# Reading a nanobody interface on an antirestriction protein

## The helical face under the binder

The surface covered here is largely helical. One stretch of the target runs from Phe98 through Ser101, Met104 and Ala105 to the loop at Phe107 and Ser108. A second helical stretch carries Glu110, Ile113, Tyr116, His117 and Arg120, and Trp40 lies at the edge. The face therefore mixes greasy side chains with a few charged ones, and it exposes some backbone that a binder can hydrogen-bond to.

The target is an antirestriction protein from Alcaligenaceae, possibly one domain of it. Proteins of this kind help foreign DNA escape a bacterium's restriction enzymes.

Target sequence: MIHDLQIHVTEITDEQRFCFTSKLFGERAFLEGEIAVYQWMRQLCTTYNGGYWRFFSLSNGGYFMQPDVDDTLHLVWPLNWSDEVVSAQAAGIVATMFGLSQAMATFSDEVMIENYHKLREFLGQHPESRAMFRLID

The binder is a nanobody, a single antibody domain that makes contact mainly through three loops, CDR1, CDR2 and CDR3. Residues are numbered straight along each chain, not by an antibody scheme.

Starting nanobody: EVQLVESGGGLVQAGGSLRLSCAASGSTVRSFLMRWYRQAPGKQRELVASILNIGFIYYVDSVKGRFTISRDNAENTLYLQMNSLKPEDTAVYYCWDLRLGSGISYYWGQGTQVTVSS

A model of the two together, with the target as the first chain:
């Protein structure tokens, strides 16, 4: 059953990285959206101090970005009392979803709603899904 | 299926106040994102204010400091407190509600007329 719905991850490299944020946030929101992701990462993770981010596409048409770090990250969001230790991928997906949420509050473009939902579908199959859903709920 | 019913519109003099309500019914899935839009005669529908399940709030510049969006999760109701109303606030106001379950579902209300006389 799960095997029929498997969503595959592909890293976006080289020149295709240039267009990533416009694909994720749309033409109107891509600058504010990208900034929002980084700001959310800093709010959620007190040890985060910047760095290189890797970009990914999903076989369902979604997108996410993650910090290029080898260690787990401690994410805390007081408004929903979440306190989680997660992989760099899970942390990046959560920060991406917070960035999309903030951009959707400001911009009415449907592309971000669709991308948020596609990423939420991927969360459902992720090994860290419980921690990730607690953070974004 | 979710149904949205707006209320609280009407005729008010410039400088006055109105409080719009949008009651949602028909689903146990909680709202993810709620918005107020408005459409003046001959103009496109425009975003006025947004509120997210995680607490973020946005206002268009023309209403900042005058309008307050809020929601009551227990009563599943969205509000827009509109103070210091101006004739240019005259429009039909619509609520909009996005819910995320197994798919994307979003709903529009029927609209409520706000008319601000000079």
């Amino acid at each position: 059953m799960i095997h029929d719905l498997q969503i595959h991850v592909t890293e976006i490299t080289d020149e295709q990285r240039f267009c990533f944020t416009s694909k994720l946030f749309g033409e109107r929101a891509f600058l504010e959206g990208e900034i929002a992701v980084y700001q959310w990462m800093r709010q959620l993770c007190t040890t985060y101090n910047g760095g290189y981010w890797r970009f990914f596409s999903l076989s369902n048409g979604g997108y996410f970005m993650q910090p290029d770090v080898d260690d787990t990250l401690h994410l805390v969001w007081p408004l929903n009392w979440s306190d989680e230790v997660v992989s760099a991928q899970a942390a990046g997906i959560v920060a991406t979803m917070f960035g999309l949420s903030q951009a959707m509050a400001t911009f009415s473009d449907e592309v971000m709603i669709e991308n948020y939902h596609k990423l939420r579908e991927f969360l459902g199959q992720h090994p860290e899904s419980r921690a990730m859903f607690r953070l974004i709920d | 299926e979710v149904q949205l019913v707006e209320s609280g519109g009407g005729l008010v003099q410039a400088g006055g106040s109105l409080r719009l309500s949008c009651a949602a019914s028909g689903s146990t899935v909680r709202s993810f994102l709620m918005r107020w839009y408005r459409q003046a005669p001959g103009k496109q529908r425009e975003l006025v204010a947004s509120i997210l399940n995680i607490g973020f709030i946005y206002y268009v510049d023309s209403v900042k400091g005058r309008f307050t969006i809020s929601r009551d999760n227990a009563e599943n109701t969205l509000y827009l407190q509109m103070n210091s109303l101006k004739p240019e606030d005259t429009a039909v106001y619509y609520c909009w509600d996005l819910r995320l379950g197994s798919g994307i579902s979003y709903y529009w209300g029927q609209g409520t007329q706000v008319t601000v006389s000079s």

No laboratory measurement supports the structures or the rankings below; both are computed. Each trial is compared with the template, meaning the best-ranked design so far, and a change is carried forward only if it ranks better.

## CDR2 and CDR1 beside Ala105 and Phe107

The first trial is Y58N, in CDR2. It ranks about the same as the template, which stays as it is. Binder Tyr58 rests against target Ala105 and Thr106, and Asn58 touches the same two residues. Elsewhere, binder Leu33 loses its contact with target Met104. The neighbors here are small, so the predicted binding probably draws little on the aromatic ring.

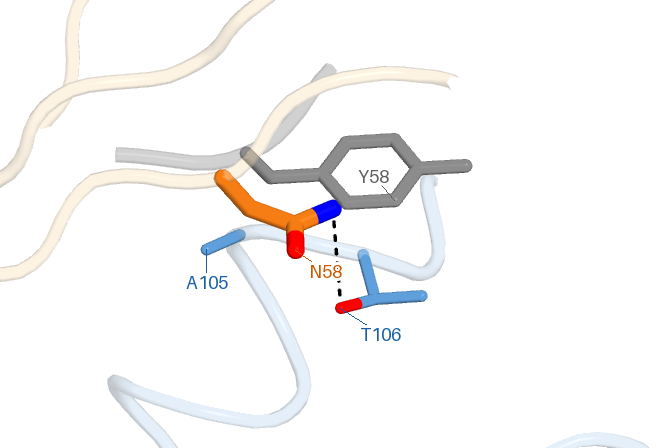
Close-up of Y58N with target residues Ala105 and Thr106, the old side chain in gray, the new one in orange and the target in blue. Here and below, any dashes link polar atoms that lie close in one sampled model; the text goes by what most predictions agree on, which may be fewer bonds.

The second trial is R35Y, in CDR1, and it ranks far worse, so Arg35 is kept. In the template, the side chain of binder Arg35 hydrogen-bonds to the target's backbone at both Met104 and Phe107 and lies against Ser108. Tyr35 cannot be placed with any confidence in the model. A likely reason is that tyrosine cannot replace arginine's long, charged side chain and its several hydrogen-bonding groups.

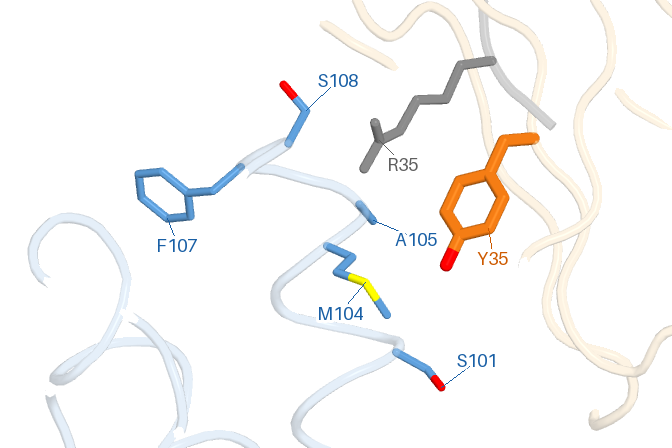
Close-up of R35Y with target residues Ser101, Met104, Ala105, Phe107 and Ser108.

## CDR3 beside Glu110, Ile113 and His117

The third trial is I104Q, in CDR3. The result is far worse, and the template is unchanged. Binder Ile104 nestles against target Ile113, Glu114 and His117, whereas the model offers no reliable position for Gln104. The inference is one of polarity: a greasy side chain suits a site next to Ile113, and a polar amide of greater length does not.

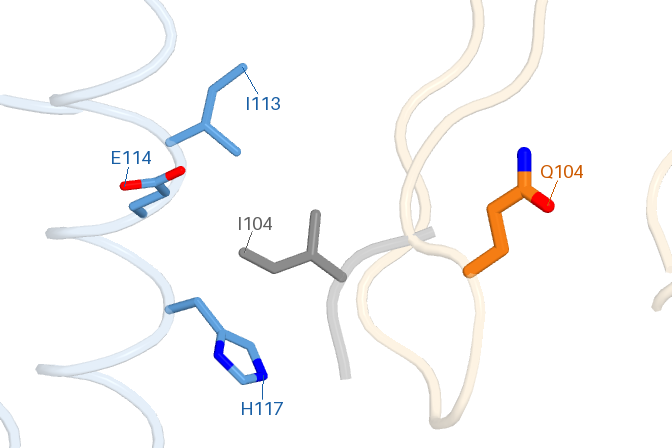
Close-up of I104Q, with the variant laid onto the earlier design's pose and target residues Ile113, Glu114 and His117 drawn.

The fourth trial is Y106R, also in CDR3. It ranks far better and becomes the new template. Binder Tyr106 only grazes target Glu110, while Arg106 forms a salt bridge with it. Binder Phe56 also gains a contact with target Ser101, and Leu33 loses its contact with Met104. Opposite charges attract, so the salt bridge is the most plausible source of the predicted gain.

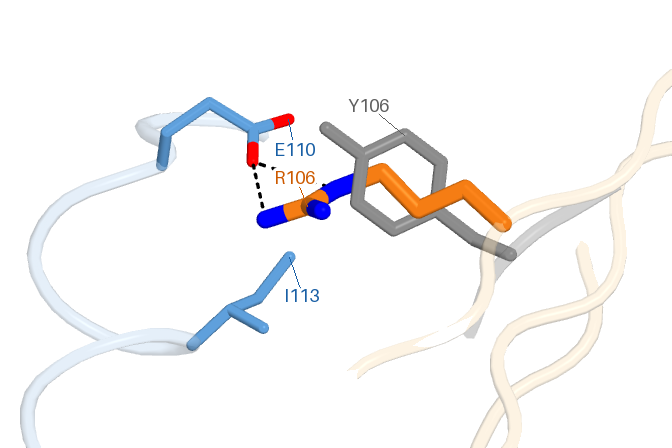
Close-up of Y106R with target residues Glu110 and Ile113.

## CDR2 at Ser101, CDR3 at Tyr116

The fifth trial is L52V, in CDR2, and it ranks better than the template, so Val52 is carried forward. Before the change, binder Leu52 sits against target Ser101 and Ala105; afterwards, Val52 sits against the same pair. The contacts therefore do not explain the improvement. Valine is the smaller of the two and may simply fit better beside these small residues, but that is a guess.

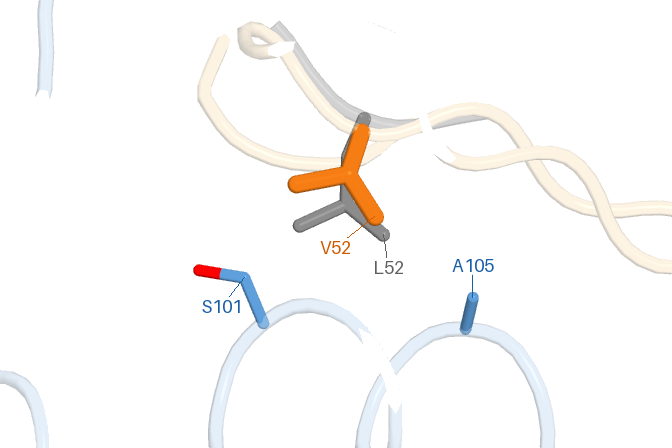
Close-up of L52V with target residues Ser101 and Ala105.

The sixth trial is L100Y, in CDR3. This too ranks better, and Tyr100 joins the template. Binder Leu100 touches target Tyr116 and Arg120. Tyr100 keeps both contacts and adds Ile113 and His117, and its side chain hydrogen-bonds to the backbone of Ile113. The improvement plausibly comes from pairing a broad aromatic surface with a polar group, which leucine lacks.

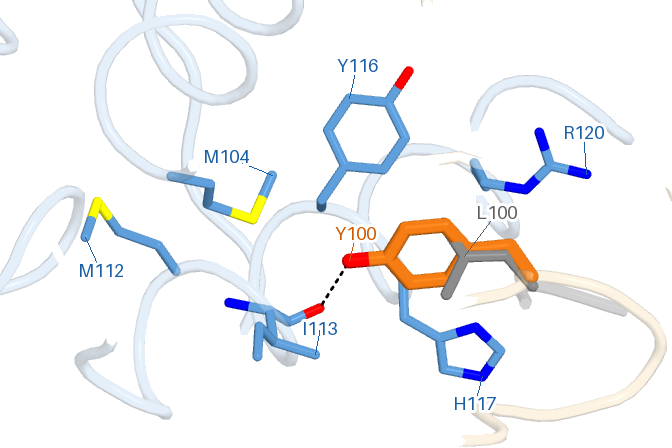
Close-up of L100Y with target residues Met104, Met112, Ile113, Tyr116, His117 and Arg120.

## CDR1 at Phe107, CDR3 at Ile113

The seventh trial is R35N, a return to CDR1. It ranks far worse than the template, and Arg35 stays. The two hydrogen bonds from binder Arg35 to the target's backbone at Met104 and Phe107 disappear, and Asn35 makes one to Ser108 instead. CDR2 shifts its contacts as well; among other changes, binder Asn53 loses a hydrogen bond to the backbone of target Ile136. Asparagine is polar but short and uncharged, so it probably cannot do the work of arginine here.

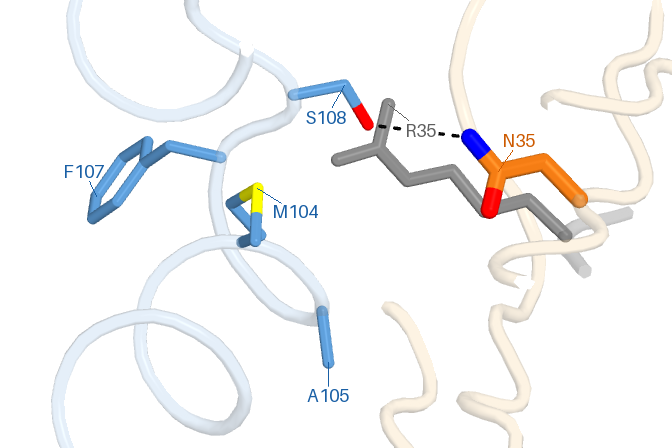
Close-up of R35N with target residues Met104, Ala105, Phe107 and Ser108.

The eighth trial is Y100N, in CDR3. Again the variant ranks far worse, and Tyr100 is retained. Asn100 still touches target Tyr116 and hydrogen-bonds to His117, but the contacts of binder Tyr100 with Ile113 and Arg120 are gone, along with the hydrogen bond to the backbone of Ile113. New contacts made by Leu33 and Ile54 elsewhere in the binder do not make up for this in the ranking. The small, polar side chain likely covers too little of this surface.

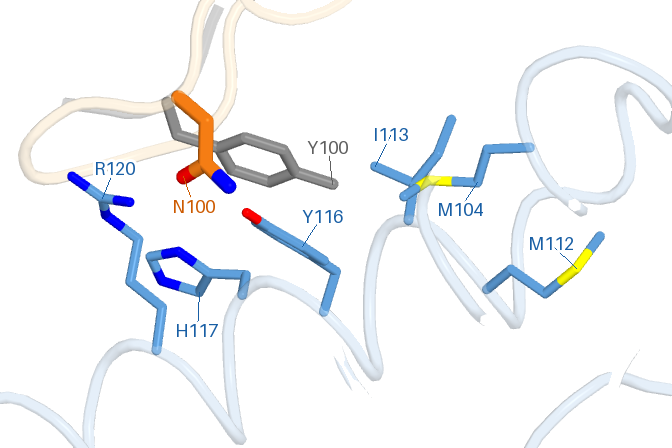
Close-up of Y100N with target residues Met104, Met112, Ile113, Tyr116, His117 and Arg120.

## Beside His117, Ala105 and Gln102

The ninth trial is G103S, in CDR3. It ranks level with the template, which does not change. Binder Gly103 has only a marginal contact with target His117, and so does Ser103. With so little touching before or after, a neutral result is unsurprising.

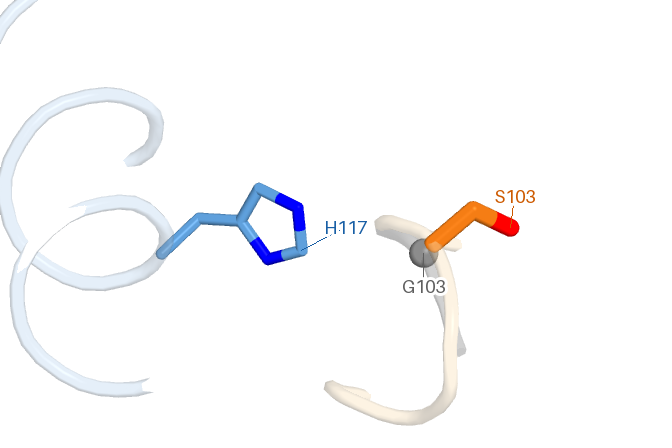
Close-up of G103S with target residue His117.

The tenth trial is Y58H, back in CDR2. There is no real difference in rank, and Tyr58 remains. His58 meets target Ala105 and Thr106 just as binder Tyr58 does. The unchanged contacts agree with the unchanged ranking, and suggest that this spot is not demanding about the side chain it meets.

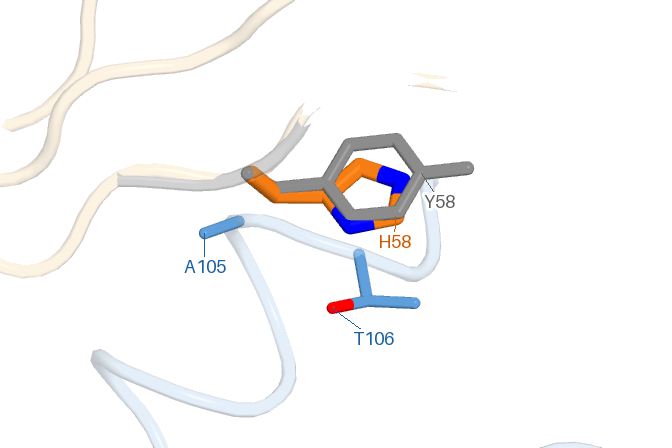
Close-up of Y58H with target residues Ala105 and Thr106.

The eleventh trial is G103R, in CDR3. It is ranked about equal to the template, so Gly103 is kept. Arginine is far larger than glycine and carries a charge, yet Arg103 has no more than a glancing contact with target His117. The added side chain seems to find no useful partner.

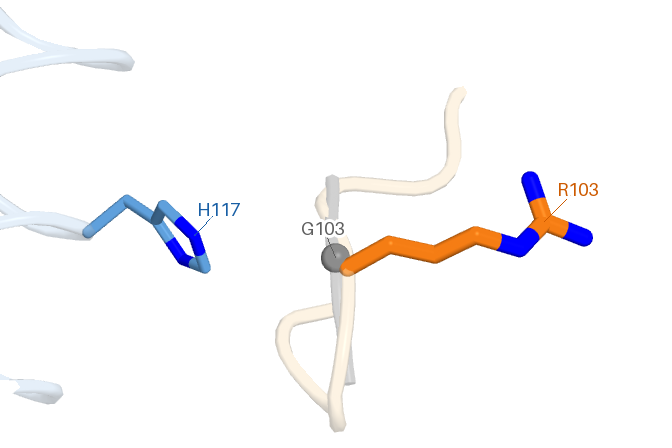
Close-up of G103R with target residue His117.

The twelfth trial is F56S, in CDR2. The ranking barely moves, and the template stands. Binder Phe56 lies against target Gln102 and Ala105; Ser56 keeps the first contact and loses the second. Removing a whole aromatic ring at no clear cost suggests that the ring adds little to the predicted binding.

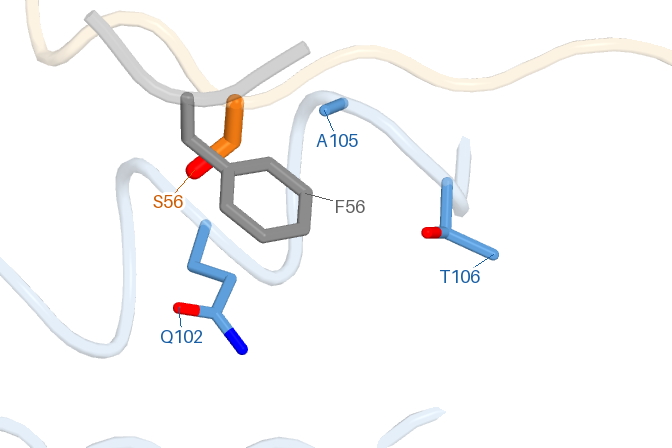
Close-up of F56S with target residues Gln102, Ala105 and Thr106.

## From Met104 to Arg120 and back

The thirteenth trial is L33F, in CDR1. It ranks worse, and Leu33 stays. Binder Leu33 touches target Met104. Phe33 keeps that contact and adds Ala105, which Val52 now touches too. The contact list alone would suggest a gain, so it does not explain the result. The larger ring may crowd its surroundings, though the contacts cannot confirm this.

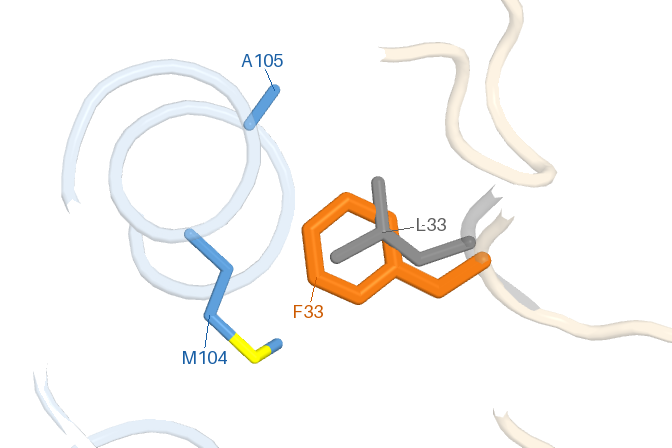
Close-up of L33F with target residues Met104 and Ala105.

The fourteenth trial is Y100R, in CDR3. It falls far below the template, and Tyr100 is kept. Arg100 gains a salt bridge with target Asp137, but it also sits close to Arg120, which has the same charge. The contacts of binder Tyr100 with Ile113, Tyr116 and His117 are lost, as is its hydrogen bond to the backbone of Ile113. Repulsion between the two arginines, added to the lost aromatic contacts, probably outweighs the new salt bridge.

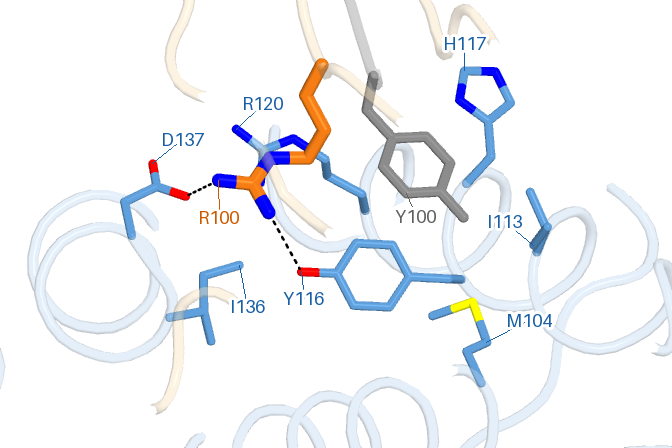
Close-up of Y100R with target residues Met104, Ile113, Tyr116, His117, Arg120, Ile136 and Asp137.

The fifteenth trial is R35M, in CDR1. It ranks far worse, leaving the template as it is. Met35 has no dependable position in the model, and the hydrogen bonds of binder Arg35 to the target's backbone at Met104 and Phe107 have no replacement. Methionine is long but has neither charge nor hydrogen-bonding ability, so length alone does not appear to be enough.

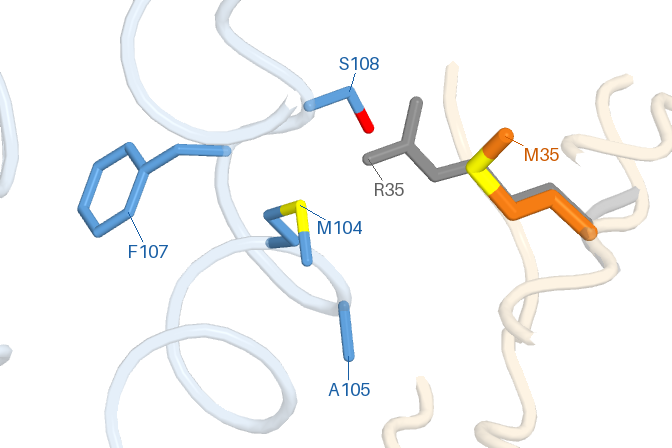
Close-up of R35M with target residues Met104, Ala105, Phe107 and Ser108.

The best-ranked design is thus the starting nanobody with Y106R, L52V and L100Y. It ranks far better than the start, and its modelled interface is a confident one.

Final nanobody: EVQLVESGGGLVQAGGSLRLSCAASGSTVRSFLMRWYRQAPGKQRELVASIVNIGFIYYVDSVKGRFTISRDNAENTLYLQMNSLKPEDTAVYYCWDLRYGSGISRYWGQGTQVTVSS

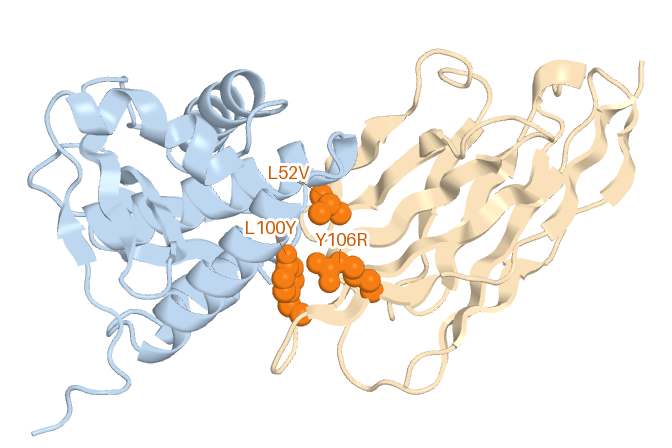
The whole final complex, with the target in pale blue, the binder in pale orange and the side chains that differ from the start as orange spheres.

## What this target wants from a binder

The predictions favor an arginine at binder position 35, where its side chain reaches the target's backbone at both Met104 and Phe107. Tyrosine, asparagine and methionine all rank far worse there, so neither size, polarity nor length alone is a substitute.

In CDR3, position 100 favors tyrosine, which spreads over Ile113, Tyr116, His117 and Arg120. Leucine ranks below it, and asparagine and arginine fall far below; a positive charge next to target Arg120 looks especially unwise. Position 104 favors greasy isoleucine over polar glutamine, the only alternative tried. Position 106 favors a positive charge facing Glu110, although arginine is the only replacement tested.

Two preferences are clearer in the ranking than in the contacts: valine over leucine at position 52, and leucine over phenylalanine at position 33. Both may reflect limited room near Ala105, but this remains uncertain.

Positions 56, 58 and 103 tolerate the changes tried, so they are better places to adjust other properties than to seek stronger predicted binding. Other residues, such as Ser50 and Leu98, also touch the target in the model, but they are never varied here, and their importance remains open.